# Nanobody replacements at the surface of a phosphopantetheine binding protein

The target was a phosphopantetheine binding protein from Actinomycetes, possibly a single domain of a larger chain. Its site was mostly helical, with a hydrophobic patch bordered by acidic side chains and short loops. The binder was a 120-residue nanobody (VHH). All structures and changes in binding were computational predictions, and none was measured.

Target sequence: MDDMLVSGSAPASSQDDLRRWLTARVADYLECPAEGIDPLVPLGEYGLDSVVALAVAGEIEDHLNVTLDSTVLWDHPSIDALARYLHPTD

Starting nanobody: QVQLQESGGGLVQAGGSLRLSCAASGSSLRRYANGWYRQAPGKQRELLASIISRTFTEYADSVKDRFTISRDNAKNTVYLQINSLKPEDTAVYYCNSDRITRFGLGPEYWGQGTQVTVSS

This is the structural model for those sequences.
């Protein structure tokens, strides 16, 4: 029985690591301290335009070695929503 | 604070192809939008293609079926594949990099250009 339940129960620290990484990348584009970013607030409320959103999506693709739809930051518009989508717990 | 160097130009027969390279140093290109432009004698510089990421590219209508922009972040290099070349493609080709900021694109940086000459 090669149940993959262990791999499907990814630890919260892995999703937390992704949240911290996302916060740092967004803070860099906003040119503000990371503590000024609420991971529950939609990123559009910080004034990010579509070019920055596409750039962030591209960084996620390279970081995780995945391909994302161009709408990913509109479909999952906060750091917390992105982290849950990209690193779901099983 | 990025420095750009184009290469890969030269003389090619009509119908031929070239691959232009734009090597960057000083900063990682992943924080930049990159573009390829060209300027023929007596004409204004025109935008041909731009890239924000692997999946997000745009092209001028005049070249979208013949030209392909790509970027290799590990090599810190932007490429332009130019196919089915015509004599009217003869120009100096420039790459640029614009820093992506929350306020829009920041300062832009340009390479020195590489000559492409298409013979009939």
């Amino acid at each position: 029985m090669d149940d993959m339940l262990v791999s499907g129960s990814a630890p919260a620290s892995s999703q937390d690591d992704l949240r911290r990484w996302l916060t740092a990348r967004v803070a860099d584009y906003l040119e503000c301290p990371a503590e000024g970013i609420d991971p529950l607030v939609p990123l559009g409320e910080y004034g990010l335009d579509s070019v920055v959103a596409l750039a962030v999506a591209g960084e996620i693709e390279d970081h995780l070695n995945v391909t994302l739809d161009s709408t990913v930051l509109w479909d999952h518009p906060s750091i917390d929503a992105l982290a849950r989508y990209l690193h779901p717990t099983d | 604070q990025v420095q750009l160097q184009e290469s890969g130009g030269g003389l090619v027969q009509a119908g031929g192809s070239l691959r232009l390279s734009c090597a960057a140093s000083g900063s990682s290109l992943r924080r930049y939008a990159n573009g390829w432009y060209r300027q023929a004698p007596g004409k204004q510089r025109e935008l041909l293609a731009s890239i924000i990421s692997r999946t997000f590219t745009e092209y001028a209508d005049s070249v979208k079926d013949r030209f392909t922009i790509s970027r290799d972040n590990a090599k810190n290099t932007v490429y332009l594949q130019i196919n089915s070349l015509k004599p009217e493609d003869t120009a100096v080709y420039y790459c640029n990099s614009d820093r992506i900021t929350r306020f829009g694109l920041g300062p832009e940086y340009w390479g020195q250009g590489t000559q492409v000459t298409v013979s009939s």

Residues were numbered sequentially along each chain, without an antibody numbering scheme. Every replacement was in the binder. Each mutant was built on, and compared with, the best design so far, termed the incumbent.

## The hydrophobic patch and its acidic borders

Mutant 1 combined Arg99Ala and Ile100Lys in CDR3, which, per the model, probably impaired recognition severely. Arg99 had only grazed target Glu31, whereas Ile100 had rested against target Tyr29, Val51, Val52 and Ala55. The mutant could not be placed reliably on the target and was discarded. Introducing a charge into that nonpolar patch was a plausible cause, although the replacements were not separated.

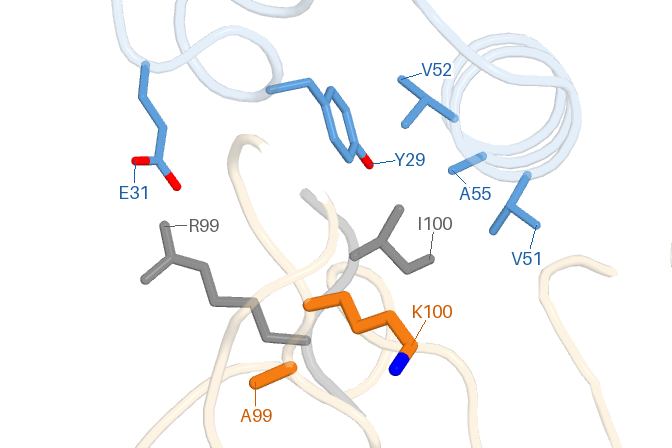
Arg99Ala and Ile100Lys overlaid on the earlier pose near target Tyr29, Glu31, Val51, Val52 and Ala55, with old side chains gray, new ones orange and target residues blue. The close-ups each come from a single predicted structure, whose polar contacts are dashed; some don't hold up in repeat predictions, and the text doesn't count them.

Mutant 2, with Thr55Ser in CDR2 and Arg99Phe, was predicted to be affinity-enhancing. Ser55 kept threonine's hydrogen bond to target Glu61 but not its packing, and binder Arg54 now lay against that glutamate. Phe99 made no persistent target contact. Removing the threonine methyl may have made room for Arg54, but neither replacement could be credited alone. Both entered the incumbent.

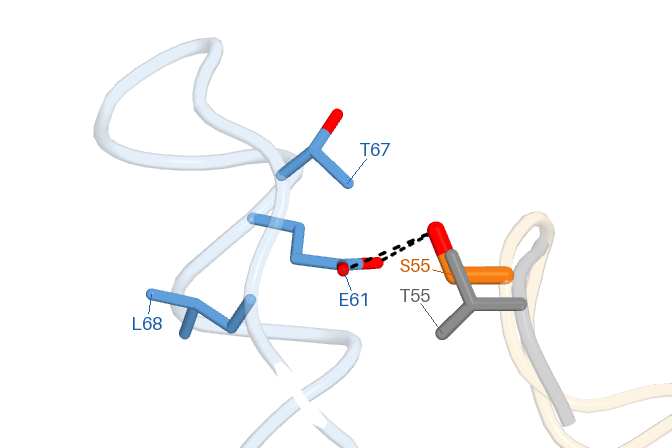
Thr55Ser beside target Glu61, Thr67 and Leu68.

Once Arg31Lys in CDR1 and Ile52Glu in CDR2 were introduced in mutant 3, the nanobody became a much weaker binder in the model. Arg31 had formed a salt bridge with target Asp28 and leaned on Tyr29, while Ile52 had covered target Leu54 and Ala55. No dependable binding geometry emerged. Lysine preserved the charge, so a carboxylate facing nonpolar residues was the more obvious suspect, though either could have contributed.

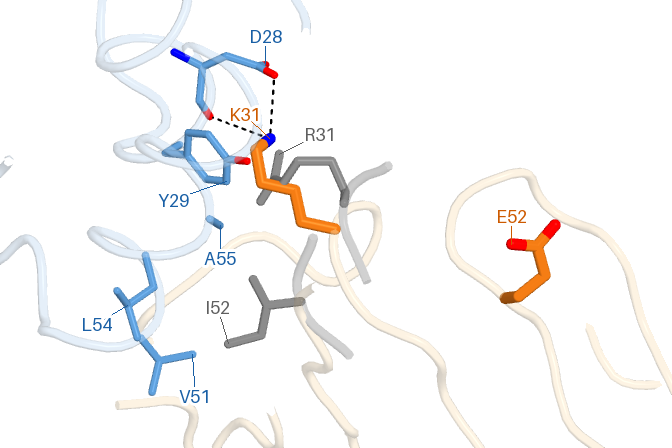
Arg31Lys and Ile52Glu with target Asp28, Tyr29, Leu54 and Ala55.

## The Leu30 edge and the CDR1 and CDR2 contacts

According to the model, Arg102Leu in CDR3 (mutant 4) probably impaired recognition. Arginine had both packed against target Leu30 and hydrogen-bonded to its backbone. Leucine retained the packing and reached target Gly47, but its side chain could not donate a hydrogen bond. The added contact apparently did not compensate, and the incumbent stood.

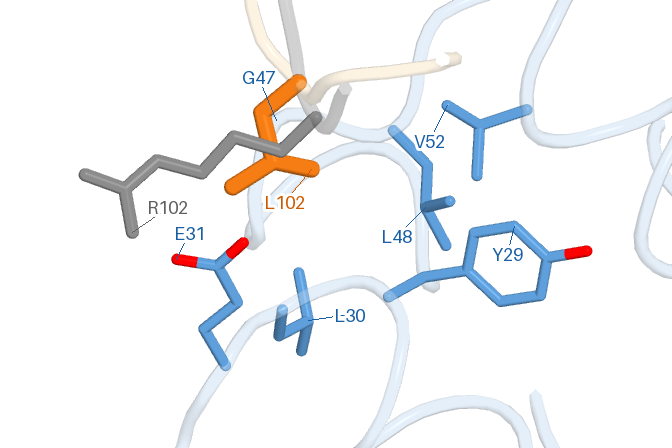
Arg102Leu among target Tyr29, Leu30, Gly47 and Val52.

Mutant 5, carrying Arg31Tyr and Phe56Leu, was strongly affinity-reducing in the calculation. In the incumbent, the Phe56 ring of CDR2 spanned target Leu54, Ala57, Gly58, Glu61, Asp69 and Ser70. The mutant's position on the target was uncertain. Leucine offered less surface than the ring, and tyrosine could not form a salt bridge with target Asp28, so either loss might have mattered.

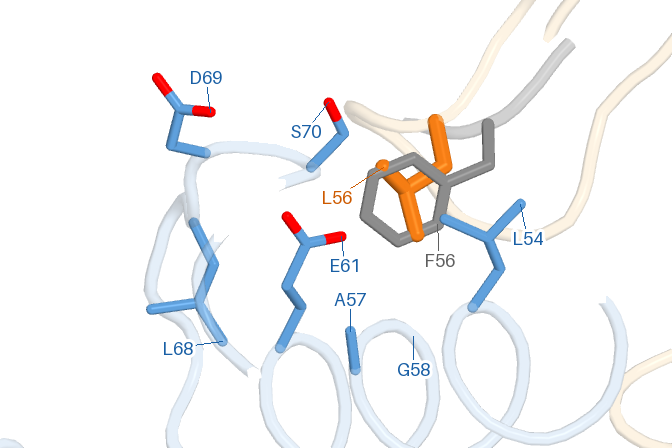
Phe56Leu against target Leu54, Ala57, Gly58, Glu61 and Ser70.

With Arg30Phe in CDR1 and Ser55Gly, mutant 6 became a far weaker predicted binder. Arg30 had lightly brushed target Tyr29 and Glu59, and Ser55 had hydrogen-bonded to target Glu61. The model found no convincing complex. The pair removed a positive charge and a hydroxyl from beside acidic residues, which may have explained the decline.

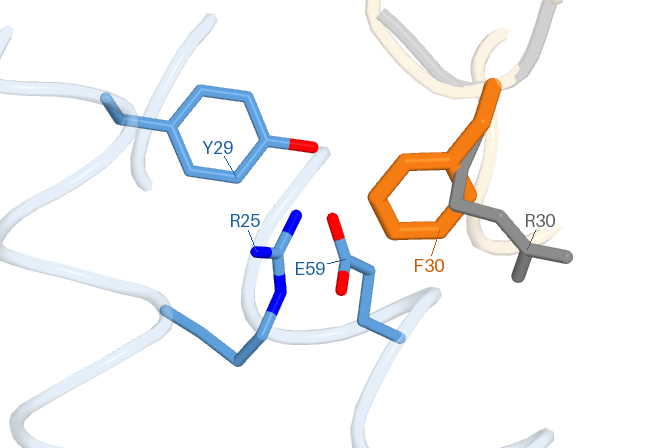
Arg30Phe overlaid on the earlier pose near target Arg25, Tyr29 and Glu59.

Per the model, Arg102Leu together with Gly104Arg (mutant 7) probably left recognition intact. Leu102 again lacked the backbone hydrogen bond, but now touched target Leu30, Gly47, Leu48, Asp49 and Val52, and binder Ile100 gained contact with target Ala55. Gly104 had skimmed target Asp49, whereas Arg104 found no lasting partner. Comparison with mutant 4 suggested that Arg104 offset the leucine's cost indirectly, perhaps by reshaping CDR3. The incumbent was retained.

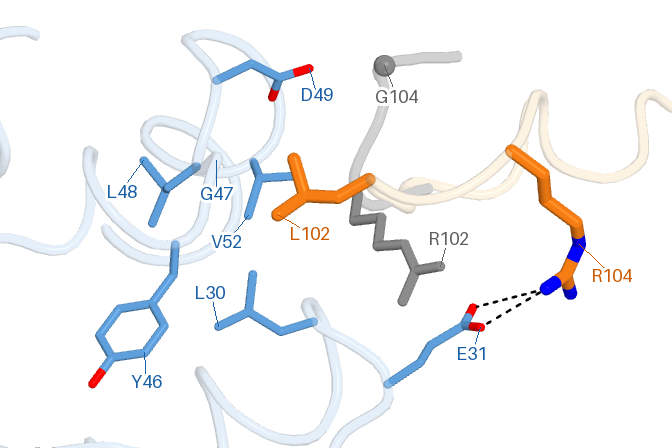
Arg102Leu and Gly104Arg near target Leu30, Gly47, Leu48, Asp49 and Val52.

## The helix face at Gly58 and the CDR3 loop

Mutant 8, Ser53Asn in CDR2, was computed to be sharply affinity-reducing. Serine had sat against target Gly58, where the absence of a side chain allowed close approach to the helix. With asparagine, no trustworthy pose was obtained. The larger amide probably did not fit the gap.

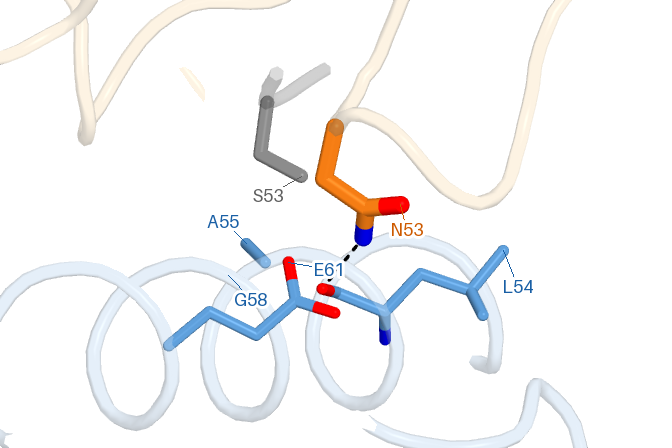
Ser53Asn facing target Leu54, Ala55, Gly58 and Glu61.

Once Phe56Leu and Ile100Leu were introduced in mutant 9, the nanobody was expected to bind far more weakly. Phe56 had covered the stretch around target Leu54 and Ala57, and Ile100 had contacted target Tyr29, Val51 and Val52. The mutant did not dock convincingly. Both positions remained hydrophobic, which suggested that size or shape mattered at one or both.

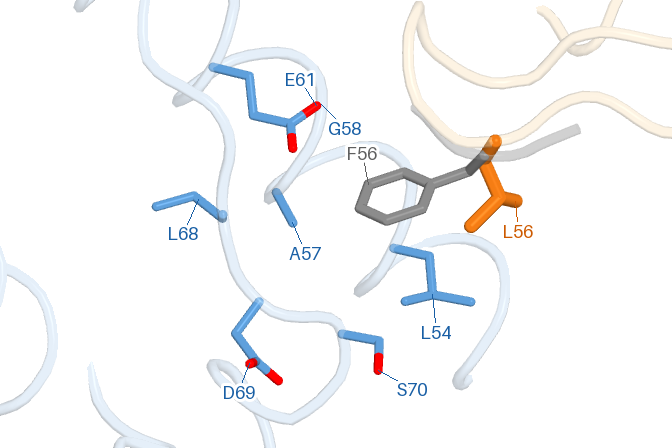
Phe56Leu with target Leu54, Ala57, Gly58, Asp69 and Ser70.

The model indicated that Arg102Ile with Phe103His (mutant 10) probably enhanced recognition. Ile102 kept the packing against target Leu30 without arginine's hydrogen bond, so that bond was evidently dispensable here. Phe103 had been marginally in contact with target Asp49, and His103 had no stable partner. Elsewhere, binder framework residue Asn73 gained a hydrogen bond to target Asp62, and binder Ile100 settled against target Ala55. The benefit may have come from better overall seating, and both replacements were carried forward.

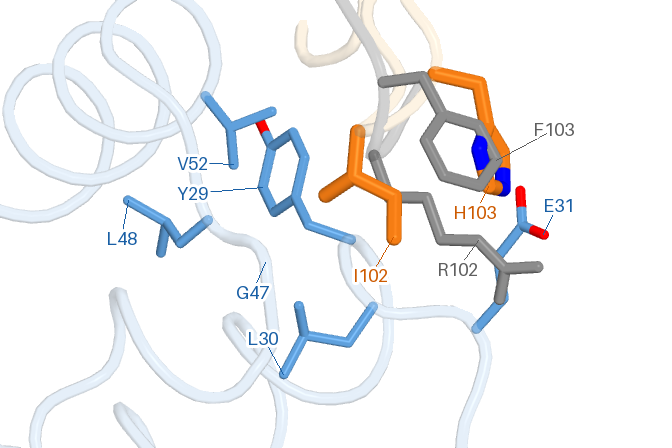
Arg102Ile and Phe103His near target Tyr29, Leu30, Gly47 and Leu48.

For the modelled complex, Ser53Thr (mutant 11) was a strongly affinity-reducing change. Threonine kept serine's contact with target Gly58 and added target Leu54, but binder Phe56 lost target Ala57 and Ser70. As with asparagine, extra bulk appeared to be the problem, with a single methyl seemingly enough to disturb the nearby ring.

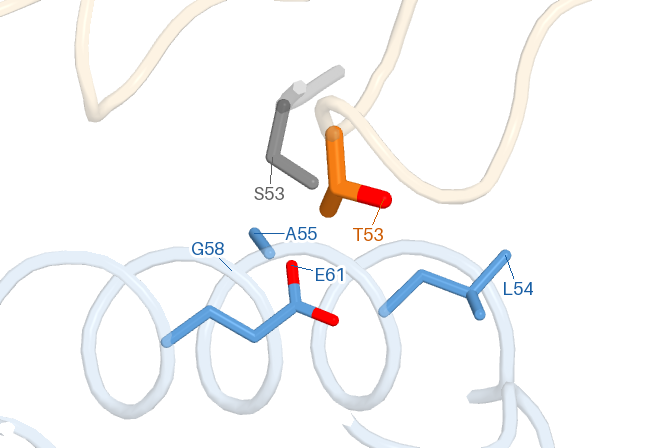
Ser53Thr against target Leu54, Ala55, Gly58 and Glu61.

Ile102Leu and Leu105Arg made mutant 12 a weaker binder in the prediction. Position 102 still packed against target Leu30. Leu105 had just reached target Val51, whereas Arg105 held no consistent contact, and the hydrogen bond from binder Asn73 to target Asp62 disappeared. A small change in seating was possible, but could not be assigned to either replacement.

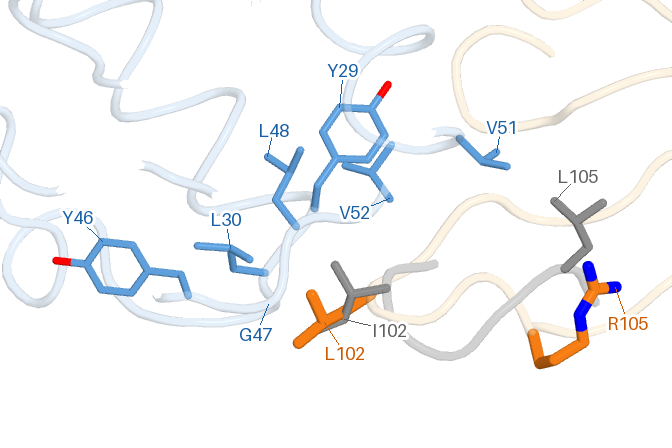
Ile102Leu and Leu105Arg near target Leu30, Val51 and Val52.

Per the model, Ile102Leu alone (mutant 13) probably impaired recognition. Both isomers packed against target Leu30, so the contacts did not explain the difference. Isoleucine's branching near the backbone may have suited the loop better, and it was kept.

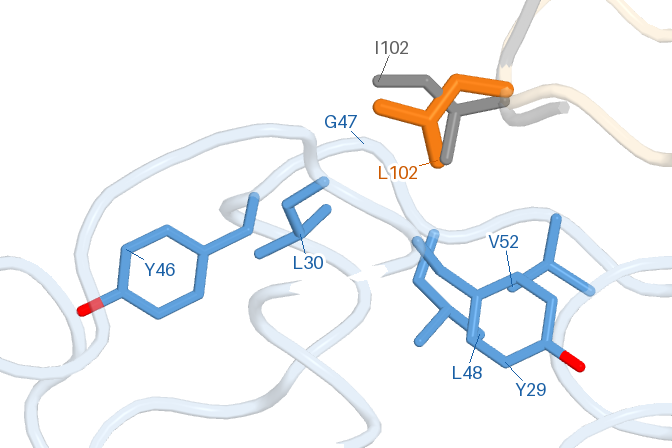
Ile102Leu beside target Tyr29, Leu30, Gly47 and Leu48.

## Asp28, the central patch and the Glu61 helix end

Mutant 14, Arg31Ile, was predicted to be a severely affinity-reducing change. Isoleucine preserved contact with target Tyr29 but gave up the salt bridge to target Asp28. Binder Arg30 gained a backbone hydrogen bond to target Tyr29 and binder Thr101 met target Glu31, while binder Ile100 lost target Ala55. This single replacement suggested that nonpolar packing could not substitute for the charge pair.

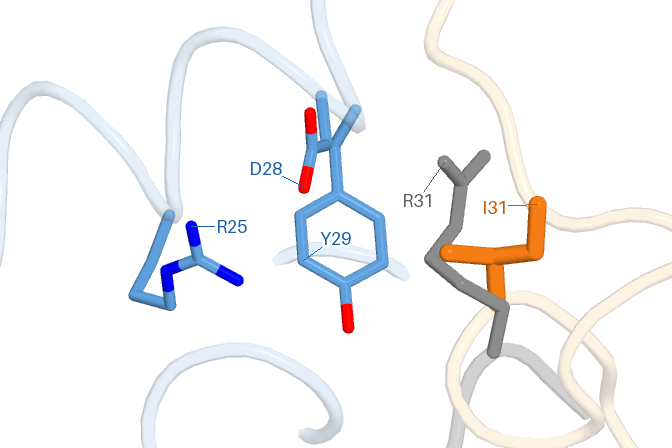
Arg31Ile with target Arg25, Asp28 and Tyr29.

Once Ile100Phe and Leu105Ile were introduced, mutant 15 became a much weaker binder by calculation. Phe100 retained target Tyr29, Val51 and Ala55 but lost Val52. Ile105 gave up leucine's faint contact with target Val51, and binder Asn73 no longer hydrogen-bonded to target Asp62. A flat ring may have fitted the patch less well than a branched aliphatic chain, though its effect was not isolated.

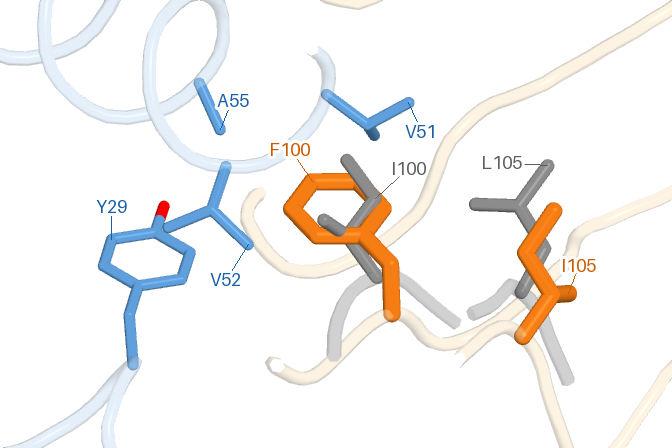
Ile100Phe and Leu105Ile near target Tyr29, Val51, Val52 and Ala55.

In the model, Arg54Gln (mutant 16) probably impaired recognition. Arg54 of CDR2 had hydrogen-bonded to the backbones of target Glu61 and Val66, packed along Glu61 and formed a salt bridge with Asp62. Glutamine sustained none of these, and binder Ser53 lost contact with target Gly58. The shorter, neutral side chain appeared unable to replace a guanidinium group at this acidic helix end.

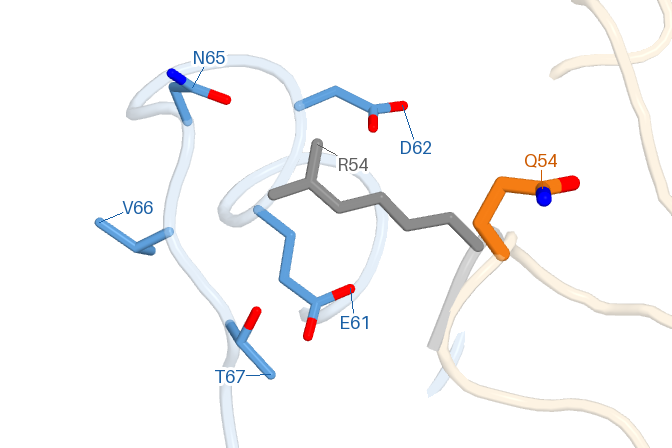
Arg54Gln near target Glu61, Asp62, Asn65 and Val66.

Mutant 17, Ser53Gly, was computed to be affinity-enhancing. Unlike serine, glycine scarcely contacted target Gly58, but binder Arg54 gained a hydrogen bond to target Asn65 and binder Asn73 packed against target Asp62. Together with the asparagine and threonine results, this suggested that less bulk at position 53 let neighboring residues seat more closely. Gly53 joined the incumbent.

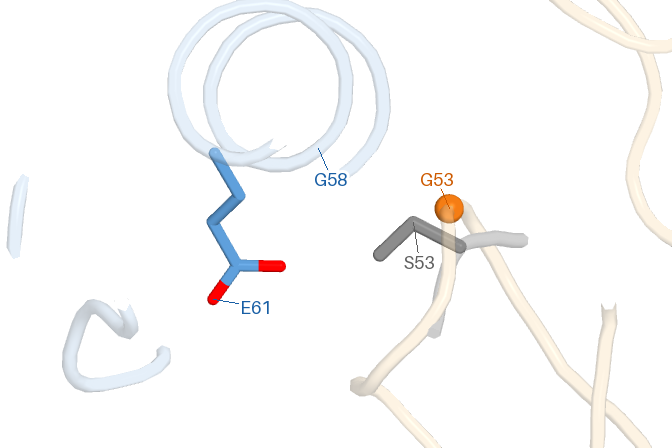
Ser53Gly opposite target Gly58 and Glu61.

With Arg30Lys and Arg54Gly, mutant 18 was modelled as a far weaker binder. In the incumbent, Arg30 formed a salt bridge with target Glu59 and packed against both it and target Arg25, despite the latter's like charge. Lys30 merely brushed target Tyr29, and Gly54 lost the entire arginine network. The pose shifted, parting binder Phe56 from target Gly58 and loosening binder Asn73 against target Asp62. Losing polar anchors on both sides probably contributed.

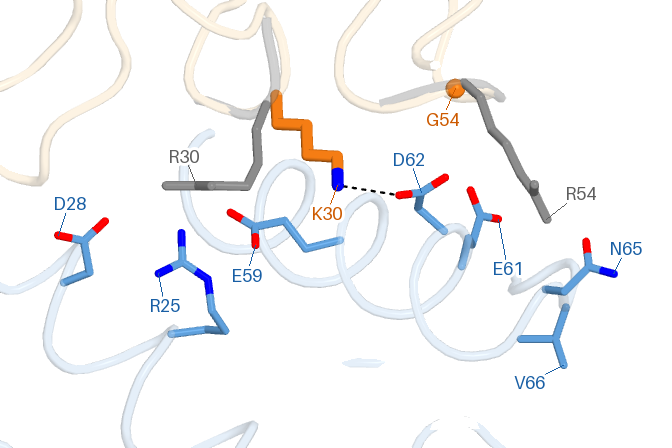
Arg30Lys and Arg54Gly with target Arg25, Glu59, Glu61, Asp62, Asn65 and Val66.

Per the model, Arg54Lys with Ile100Val (mutant 19) probably impaired recognition. Lys54 still lay against target Glu61 but made neither arginine's hydrogen bonds nor its salt bridge. Val100 kept target Val51, Val52 and Ala55 and added Tyr29. Binder Arg30 lost its salt bridge to target Glu59, binder Phe56 its packing with target Gly58, and binder Asn73 its packing with target Asp62. Positive charge alone seemed insufficient at position 54, although valine may have shared responsibility.

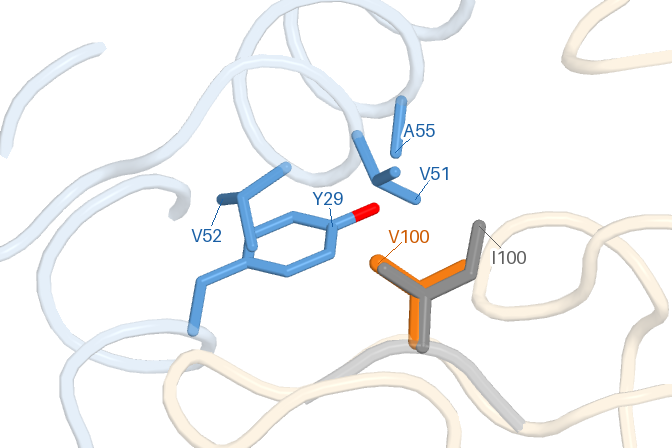
Ile100Val against target Tyr29, Val51, Val52 and Ala55.

## The assembled interface

The best design was mutant 17, which carried Ser53Gly, Thr55Ser, Arg99Phe, Arg102Ile and Phe103His. It was predicted to bind far better than the starting nanobody, and its interface was modelled with confidence.

Final nanobody: QVQLQESGGGLVQAGGSLRLSCAASGSSLRRYANGWYRQAPGKQRELLASIIGRSFTEYADSVKDRFTISRDNAKNTVYLQINSLKPEDTAVYYCNSDFITIHGLGPEYWGQGTQVTVSS

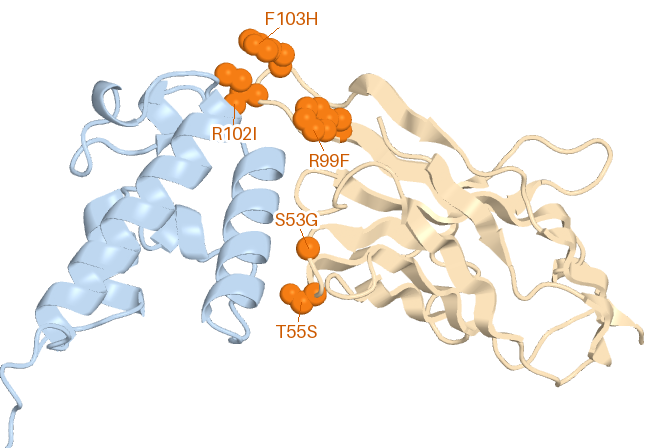
The final complex, with the target pale blue, the binder pale orange and side chains that differ from the start as orange spheres.

The predictions favored a nonpolar center flanked by arginines. Binder Ile52 covered target Leu54 and Ala55, Phe56 spread across the surface around target Ala57, and Ile100 occupied the patch at target Val51 and Val52. These positions were altered only in pairs, so their individual importance was inferred, but no mutant that changed their charge, size or shape improved on the incumbent. Against target Leu30, isoleucine was preferred to leucine at binder position 102.

At the borders, the best-supported preferences were binder Arg31 for target Asp28 and binder Arg54 for the helix end around target Glu61 and Asp62. Binder Arg30, Ser55 and Asn73 supplied further polar contacts to target Glu59, Glu61 and Asp62, respectively. Opposite target Gly58, the model favored glycine at binder position 53. The predictions argued against added bulk there, against charges facing the hydrophobic patch, and against trading the anchoring arginines for shorter or neutral side chains.